# Mutations in a minibinder against a CARD domain-containing protein

The target was a CARD domain-containing protein from the Parcubacteria group.

Target sequence: MFDPIYNICYYKNNKNYLSIMSGQEATNNEILEAINTFATNTEKRFQGLEQKVGGLEQKITKVEATMVTKDYLDDKLSDLKGDLVVLMRKEDSKLCTLVDLLKNKKIISEAEVKGVLNMQPFP

Starting binder sequence: QTIAEAIDDIVKLLERKLKEAQEVLKKYPKDKFKSFPAKMHISWNKQMIARYKLLLKAVEKNEAQ

This is the structural model for those sequences.
């Protein structure tokens, strides 16, 4: 059974010729642009996630006011967990892409890549 | 702006979001609609901060060369 973190990184590397897009030809300016885009997109994803959580909290509060079952609430909390895991896995994939780009530009070593990617991002 | 400085900006962003999630959990520990997402954000942010900090250290080491 595959480690989800490895599967995400392998899938992105295998699929995404754009993430390898001239990685050996990428300039430091292109790398900085990618990193700044990651920062902007990370902040937007947190904002989007906070909006989804807030919207779900409002829907659950309205459902509680109508006295629906505990099973319904448990289902909605489980759905939220699933959505959060999917979003968090997408952020992990972007880190893997960034780390691979930096390795291909020889800014970091392969040992350093393994150190970063072998840290466990999820319990 | 260096590559290291850009990565450090990501670390600072994640540290800010971690603190916000910790305050939510402190304020609303029994409200599972608030505490459940906050617990997930705390766990995820801590792990991503650790990964980005390790990446930052590697980039800083190689920029010093």
């Amino acid at each position: 059974m595959f480690d989800p973190i490895y599967n995400i990184c392998y899938y992105k590397n295998n699929k995404n010729y754009l993430s390898i897009m001239s990685g050996q030809e990428a300039t430091n300016n292109e790398i900085l642009e990618a990193i700044n885009t990651f920062a902007t997109n990370t902040e937007k994803r947190f904002q989007g996630l906070e909006q989804k959580v807030g919207g779900l909290e409002q829907k659950i509060t309205k459902v509680e006011a109508t006295m629906v079952t505990k099973d319904y609430l448990d289902d909605k909390l489980s759905d939220l967990k699933g959505d959060l895991v999917v979003l968090m896995r997408k952020e992990d994939s972007k880190l893997c892409t960034l780390v691979d780009l930096l390795k291909n530009k020889k800014i970091i070593s392969e040992a350093e890549v393994k150190g970063v990617l072998n840290m466990q991002p999820f319990p | 702006q260096t590559i290291a400085e850009a990565i450090d900006d990501i670390v600072k962003l994640l540290e800010r979001k971690l603190k916000e999630a910790q305050e939510v959990l402190k304020k609303y520990p029994k409200d599972k609609f608030k505490s459940f997402p906050a617990k997930m954000h705390i766990s995820w942010n801590k792990q991503m901060i650790a990964r980005y900090k390790l990446l930052l250290k590697a980039v800083e080491k190689n920029e010093a060369q």

All structures and changes in binding described here were computed, not measured.

## W44F

W44F, in the binder's second helix, was predicted to boost binding and was carried forward. Tryptophan had rested against target Phe46, Met88 and Glu91; phenylalanine kept Met88 and Glu91 but exchanged Phe46 for Pro121. The smaller ring may have fitted this largely nonpolar site more comfortably.

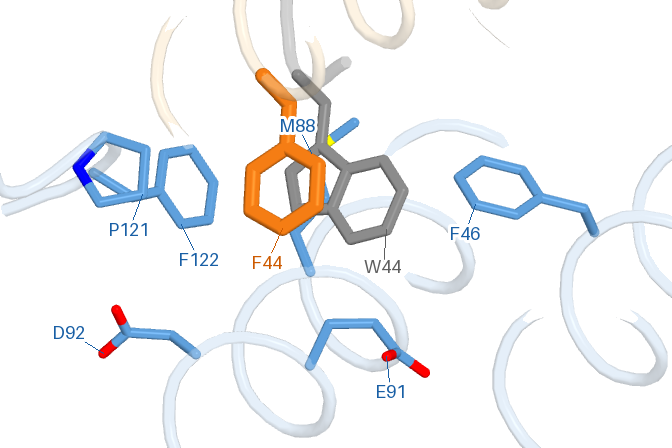
W44F beside target Phe46, Met88, Glu91 and Pro121, with the old side chain gray, the new one orange and target residues blue. In every panel, a dashed line is a polar contact in that particular model; the text follows the consensus of the predictions, so the two can differ.

## K34Y+F36Y+N45F

The candidate carrying K34Y+F36Y+N45F in the second helix was predicted to bind worse than the best design so far. Binder Phe45 made fuller contact with target Phe46, but Tyr34 gave up a salt bridge to target Glu57, and Tyr36 only grazed target Lys81. These losses plausibly outweighed the added aromatic packing.

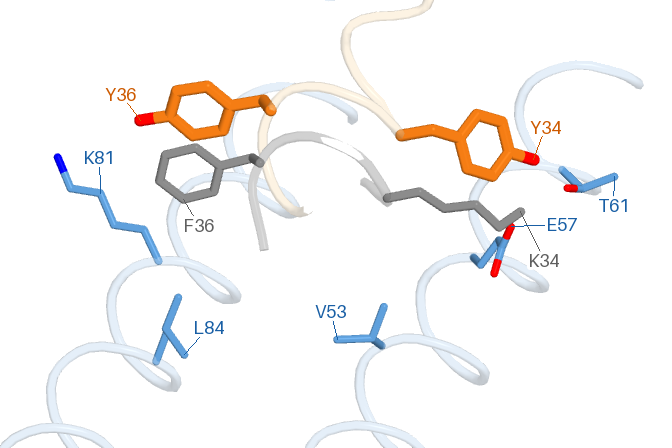
K34Y and F36Y near target Glu57 and Lys81.

## Q47P+R51K

Predicted binding was weaker with Q47P+R51K. Like the arginine it replaced, binder Lys51 paired with target Asp92, but it lost contact with target Pro121 and the hydrogen bond to the backbone of target Val116. Lysine's more limited hydrogen bonding, or strain from proline within the second helix, could have been responsible.

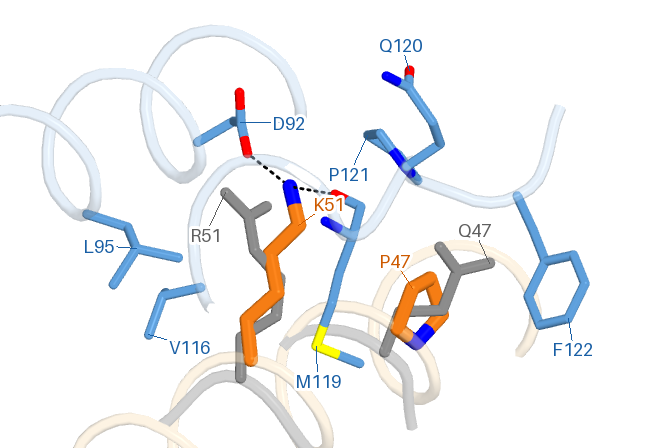
Q47P and R51K with target Asp92, Val116, Met119 and Pro121.

## K17L

K17L, in the first helix, left predicted binding about the same and was not kept. Leucine preserved contact with target Phe46 while giving up a salt bridge to target Glu50, suggesting that this charge pair contributed little.

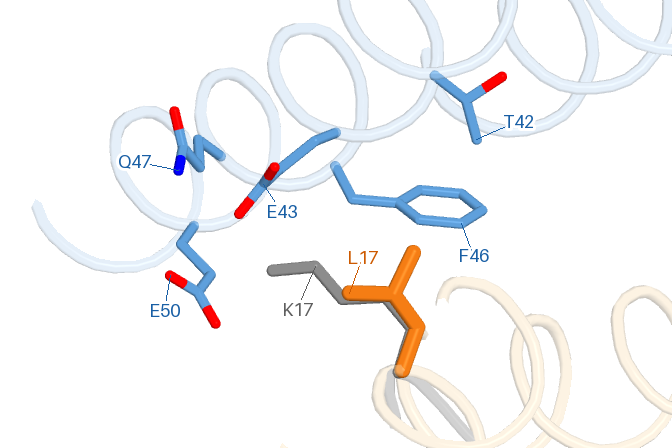
K17L beside target Phe46 and Glu50.

## Q47V+N62Y

With Q47V+N62Y, the binder was predicted to bind better, and both second-helix mutations were retained. Binder Val47 added target Met119 to the Pro121 contact that glutamine had made. Binder Tyr62 stayed against target Ile107 but lost asparagine's hydrogen bonds to that residue's backbone and to target Glu112. Nonpolar packing may have compensated, although neither mutation was tested alone.

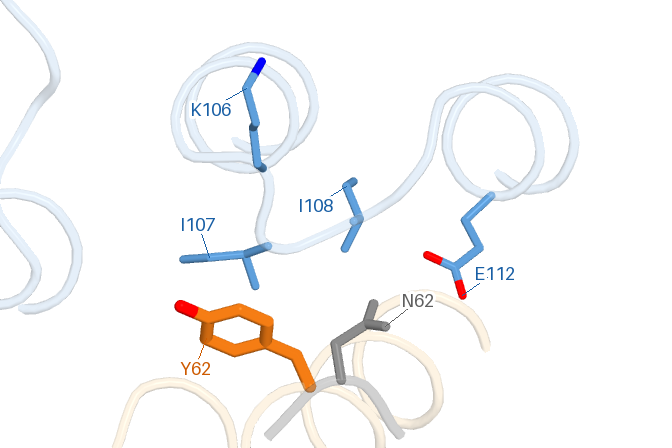
N62Y near target Ile107 and Glu112.

## I3M+D8E

The first-helix pair I3M+D8E made no appreciable difference to predicted binding and was set aside. Binder Met3 kept target Ile31 and traded Leu32 for Ile35 and Ile107, apparently an even exchange of hydrophobic contacts. Neither acidic side chain at position 8 touched the target consistently.

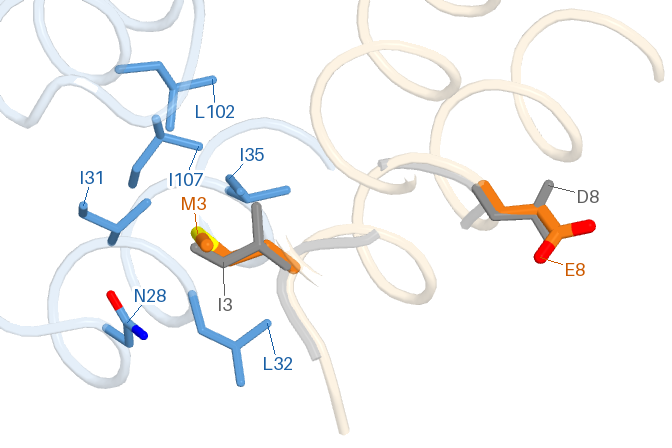
I3M and D8E, with target Ile31, Leu32, Ile35 and Ile107.

## K61E

Predicted binding was essentially unchanged by K61E, which was not adopted. Near the end of the second helix, a salt bridge to target Glu112 gave way to neighboring negative charges. Screening by water may explain why the reversal mattered so little.

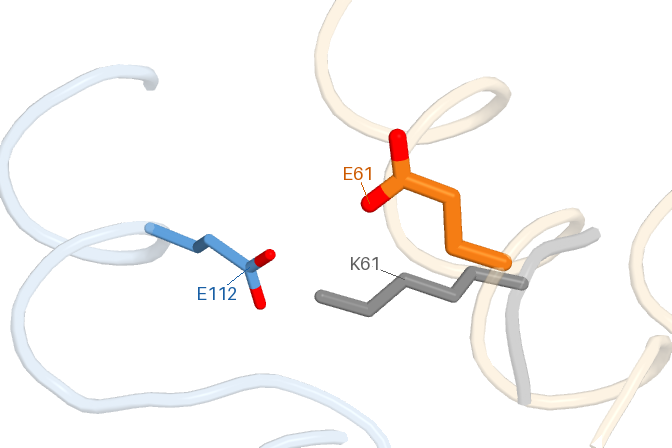
K61E beside target Glu112.

## F33I+Y52F+L54A

F33I+Y52F+L54A, all in the second helix, gave stronger predicted binding, and this candidate became the best design so far. Binder Ile33 kept target Ile60 while moving from Lys76 and Leu77 to Leu56, Glu57 and Leu73. Binder Phe52 reached target Phe38 and Leu98 as well as Leu95, a hydrophobic cluster that may suit a ring without a hydroxyl.

Binder Ala54 lost most of leucine's contact with target Val116 and Met119. Elsewhere, binder His41 gained a hydrogen bond to target Arg45. The comparison did not separate the mutations' contributions.

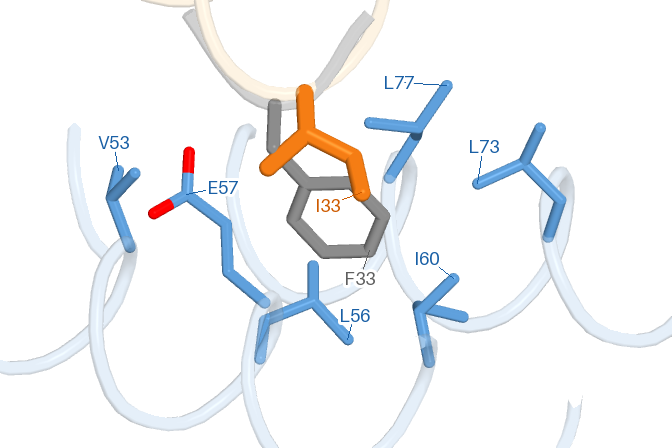
F33I among target Leu56, Glu57, Ile60 and Leu73, with the old binder superimposed on the new pose.

## M40F+M48N+F52V

M40F+M48N+F52V was predicted to diminish binding sharply. In the second helix, binder Met48 and Phe52 had both lain against target Phe38 and Leu95; polar Asn48 made only glancing contacts, and short Val52 made no lasting ones. Binder Phe40 exchanged target Lys81 for Val85 and Phe122. An underfilled hydrophobic cluster was a likely cause, though no mutation was isolated.

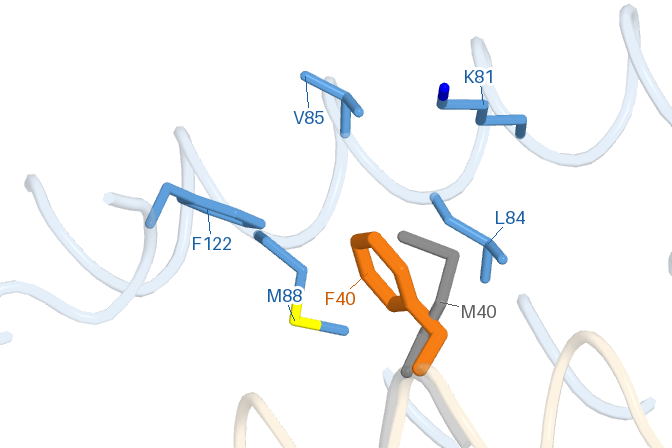
M40F with target Lys81, Leu84, Val85, Met88 and Phe122.

## H41R+F52Y

The H41R+F52Y candidate was predicted to bind about as well as the best design so far and was not kept. Binder Arg41 left target Arg45, Phe46 and Leu84 for Met88 and a salt bridge with Glu91. Binder Tyr52 retained target Leu95 but lost Phe38 and Leu98. The new charge pair may have offset lost packing, or both mutations may have mattered little.

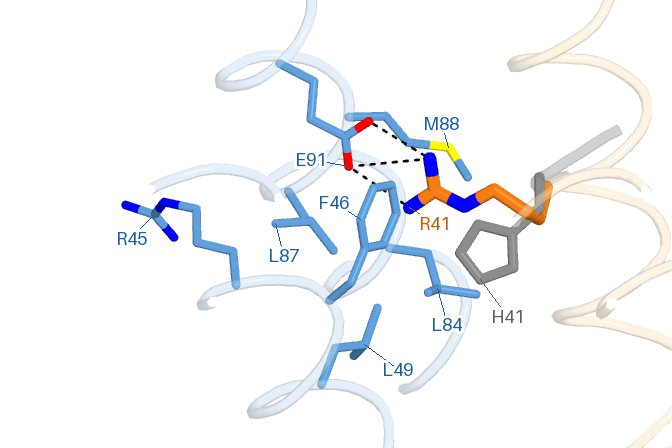
H41R near target Arg45, Phe46, Met88 and Glu91.

## K17Y+L55I

K17Y+L55I had little effect on predicted binding and was dropped. Binder Tyr17 replaced a salt bridge to target Glu43 with a hydrogen bond and lay along target Thr42 and Phe46. In the second helix, binder Ile55 met target Val99 and Val116 just as leucine had, consistent with a conservative exchange.

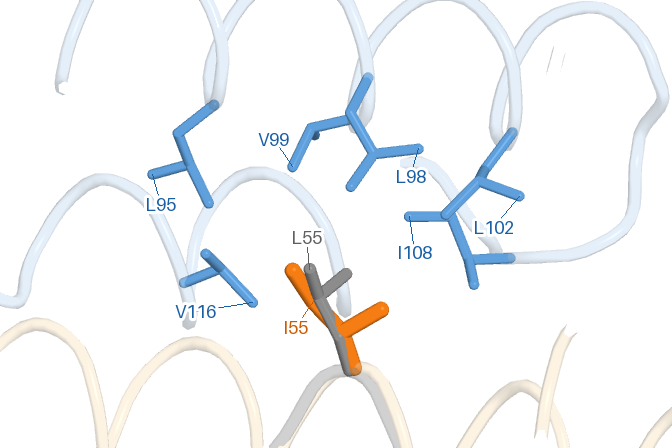
L55I beside target Val99 and Val116.

## P37W+R51T+A58K

Predicted binding was far weaker with P37W+R51T+A58K in the second helix. The binder could not be placed reliably, so its new contacts were unknown. Previously, binder Pro37 had touched target Leu80, Ala58 had met target Ile108 and Glu112, and Arg51 had linked target Asp92 with the backbone of Val116, Leu117 and Met119. Crowding at the small positions or loss of that polar network were possible causes.

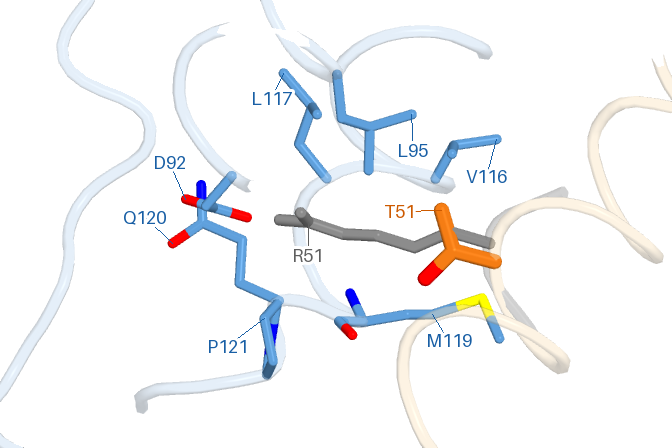
R51T with target Asp92, Val116, Leu117 and Met119.

## D9S+H41D

D9S+H41D was predicted neither to boost nor to diminish binding appreciably, and was not retained. Position 9, in the first helix, had no persistent target contact before or after. Binder Asp41 formed a salt bridge with target Arg45, perhaps making up for histidine's hydrogen bond and its packing against target Phe46 and Leu84.

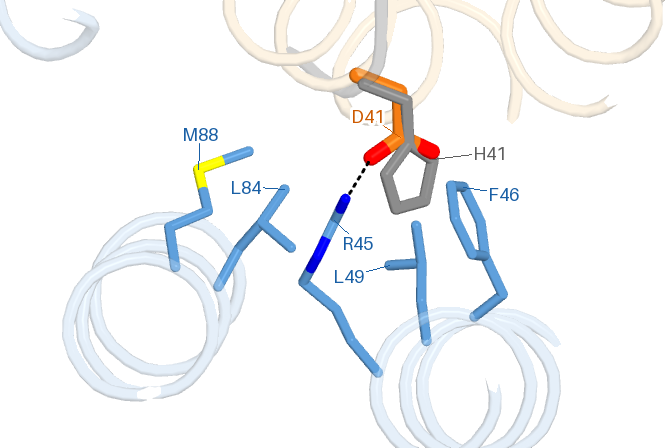
H41D near target Arg45, Phe46 and Leu84.

## R16K+H41R

The binder was predicted to bind worse with R16K+H41R. Binder Arg41 again paired with target Glu91 and left target Arg45, which also lost its contacts with binder Phe44 and Asn45. Neither residue at position 16, in the first helix, engaged the target steadily. Disturbance around target Arg45 may have contributed, but H41R had been tolerated alongside F52Y, so the cause remained uncertain.

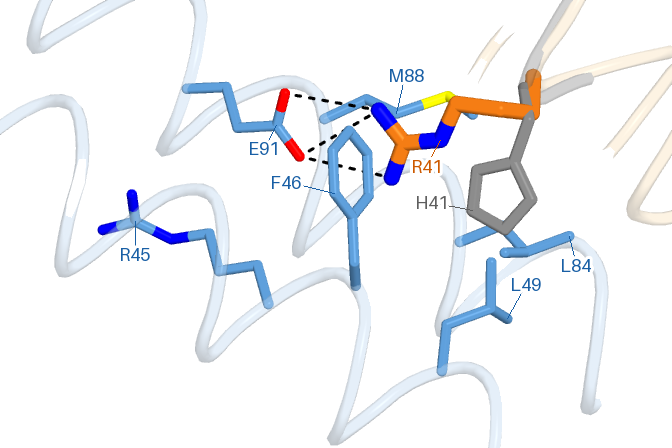
H41R among target Arg45, Phe46, Leu84 and Glu91.

## V47P+Y62H

V47P+Y62H weakened predicted binding greatly. Binder Pro47 kept target Pro121 and traded Met119 for Gln120, while binder His62 remained against target Ile107. These modest shifts hardly explained so large a loss. Proline, which lacks the amide hydrogen that supports a helix, may have distorted the backbone, in keeping with the earlier candidate containing Pro47.

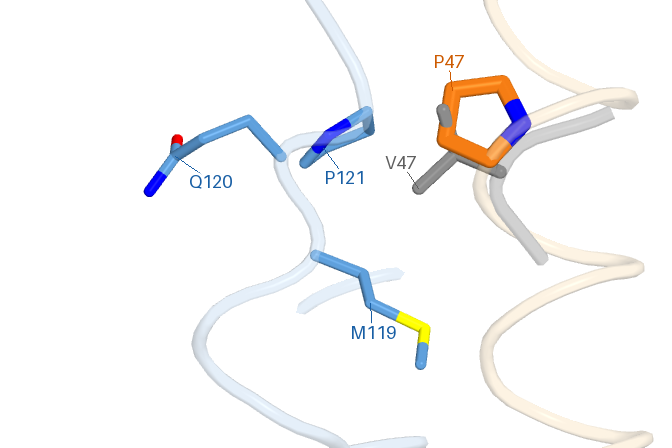
V47P beside target Met119, Gln120 and Pro121.

## I3M+I10F+F52M

The I3M+I10F+F52M candidate was predicted to bind much worse. Binder Met3 broadened its hydrophobic contacts, but Met52 lost target Phe38 and Leu98. In the first helix, binder Phe10 exchanged target Ile35 for Thr42, and nearby binder Leu13 lost target Ala39 and Thr42. Since I3M had been tolerated earlier, excess bulk at position 10 or poorer filling at 52 seemed likelier causes.

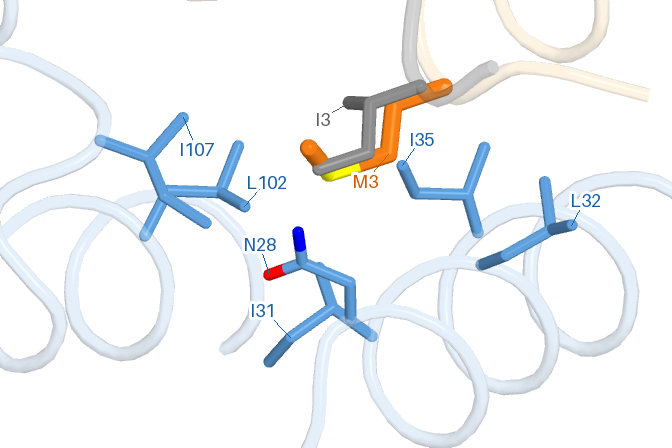
I3M with target Ile31, Leu32, Ile35 and Ile107.

## I33F

The reversion I33F left predicted binding about level, and isoleucine stayed. Phenylalanine kept target Ile60 and Leu73 while exchanging Leu56 and Glu57 for Lys76 and Leu77. Either hydrophobic side chain appeared adequate, arguing against F33I as the main source of the earlier gain.

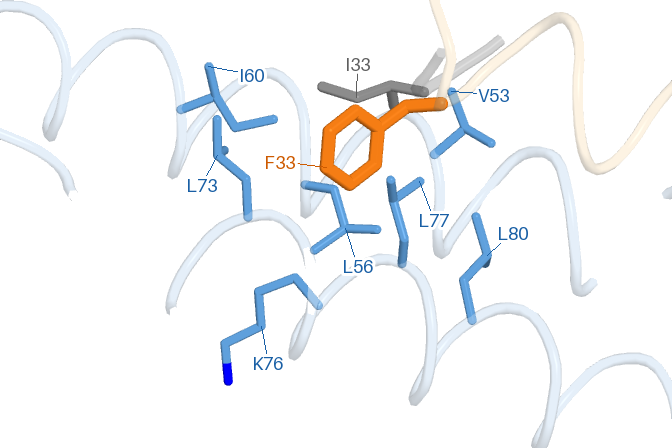
I33F among target Ile60, Leu73, Lys76 and Leu77.

## I10F+H41R

I10F+H41R was predicted to diminish binding substantially. Binder Phe10 lost target Ile35, and binder Leu13 again parted from target Ala39 and Thr42. Binder Arg41 left target Arg45 and this time paired with target Glu43. Both candidates containing Phe10 fared very poorly, suggesting that the ring pried the first helix away, although I10F was never tested alone.

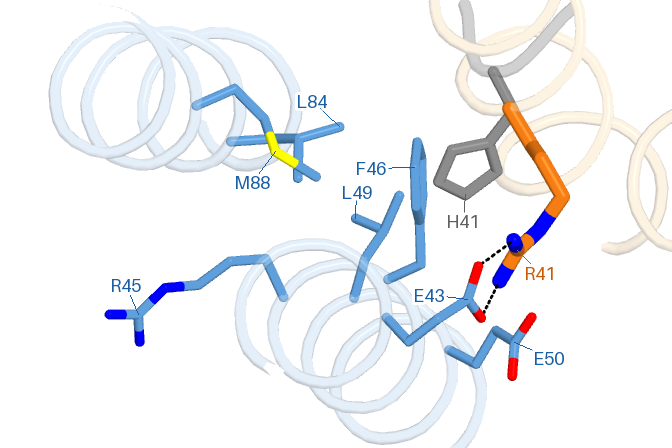
H41R near target Glu43, Arg45 and Phe46.

## A54L

With the reversion A54L, predicted binding was much the same, so alanine remained. Leucine restored fuller contact with target Val116 and Met119 without evident benefit. Together with I33F, this pointed toward Y52F as the useful part of the earlier triple mutation, though the neutral result of H41R+F52Y left that in doubt.

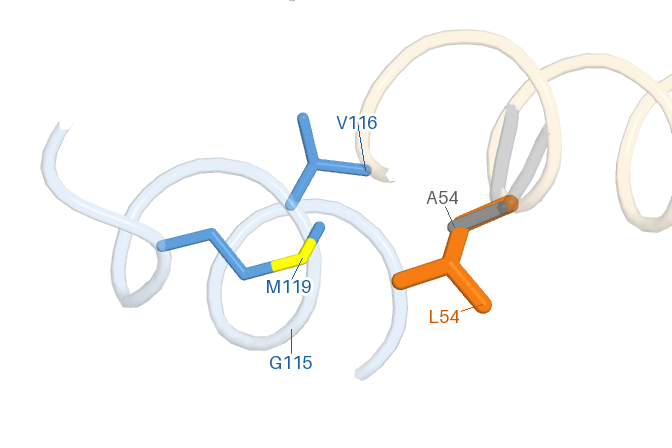
A54L beside target Gly115, Val116 and Met119.

## F33I+W44F+Q47V+Y52F+L54A+N62Y

The best design overall carried F33I+W44F+Q47V+Y52F+L54A+N62Y. It was predicted to bind far better than the starting design, and its interface was modelled with confidence.

Final binder sequence: QTIAEAIDDIVKLLERKLKEAQEVLKKYPKDKIKSFPAKMHISFNKVMIARFKALLKAVEKYEAQ

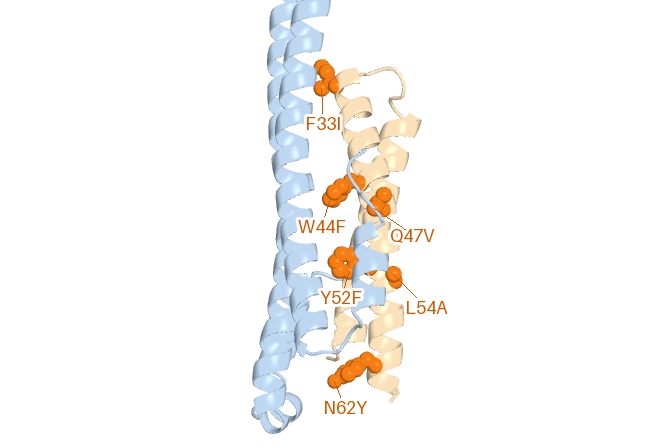
The whole final complex, with the target pale blue, the binder pale orange and side chains that differ from the start as orange spheres.

The predictions favored a largely hydrophobic face spanning both binder helices. Its center was Phe44 against target Met88 and Pro121, Val47 against target Met119, and Met48 and Phe52 against target Phe38 and Leu95. Aliphatic Ile10 and Leu13 covered the target helix around Ala39, and Tyr62 rested on target Ile107. Binder Arg51 appeared to be the main polar anchor, joining target Asp92 to nearby target backbone. Binder positions 17, 33, 54 and 61 accepted alternatives, whereas results at 41 varied with the accompanying mutations.

The predictions disfavored candidates with proline at binder position 47, phenylalanine at 10, a polar residue at 48 together with a short one at 52, or a replacement for Arg51. Added aromatic bulk at 34, 36 and 45, and large residues at 37 and 58, also accompanied weaker predicted binding. Each of these cautions rested on mutations made in combination.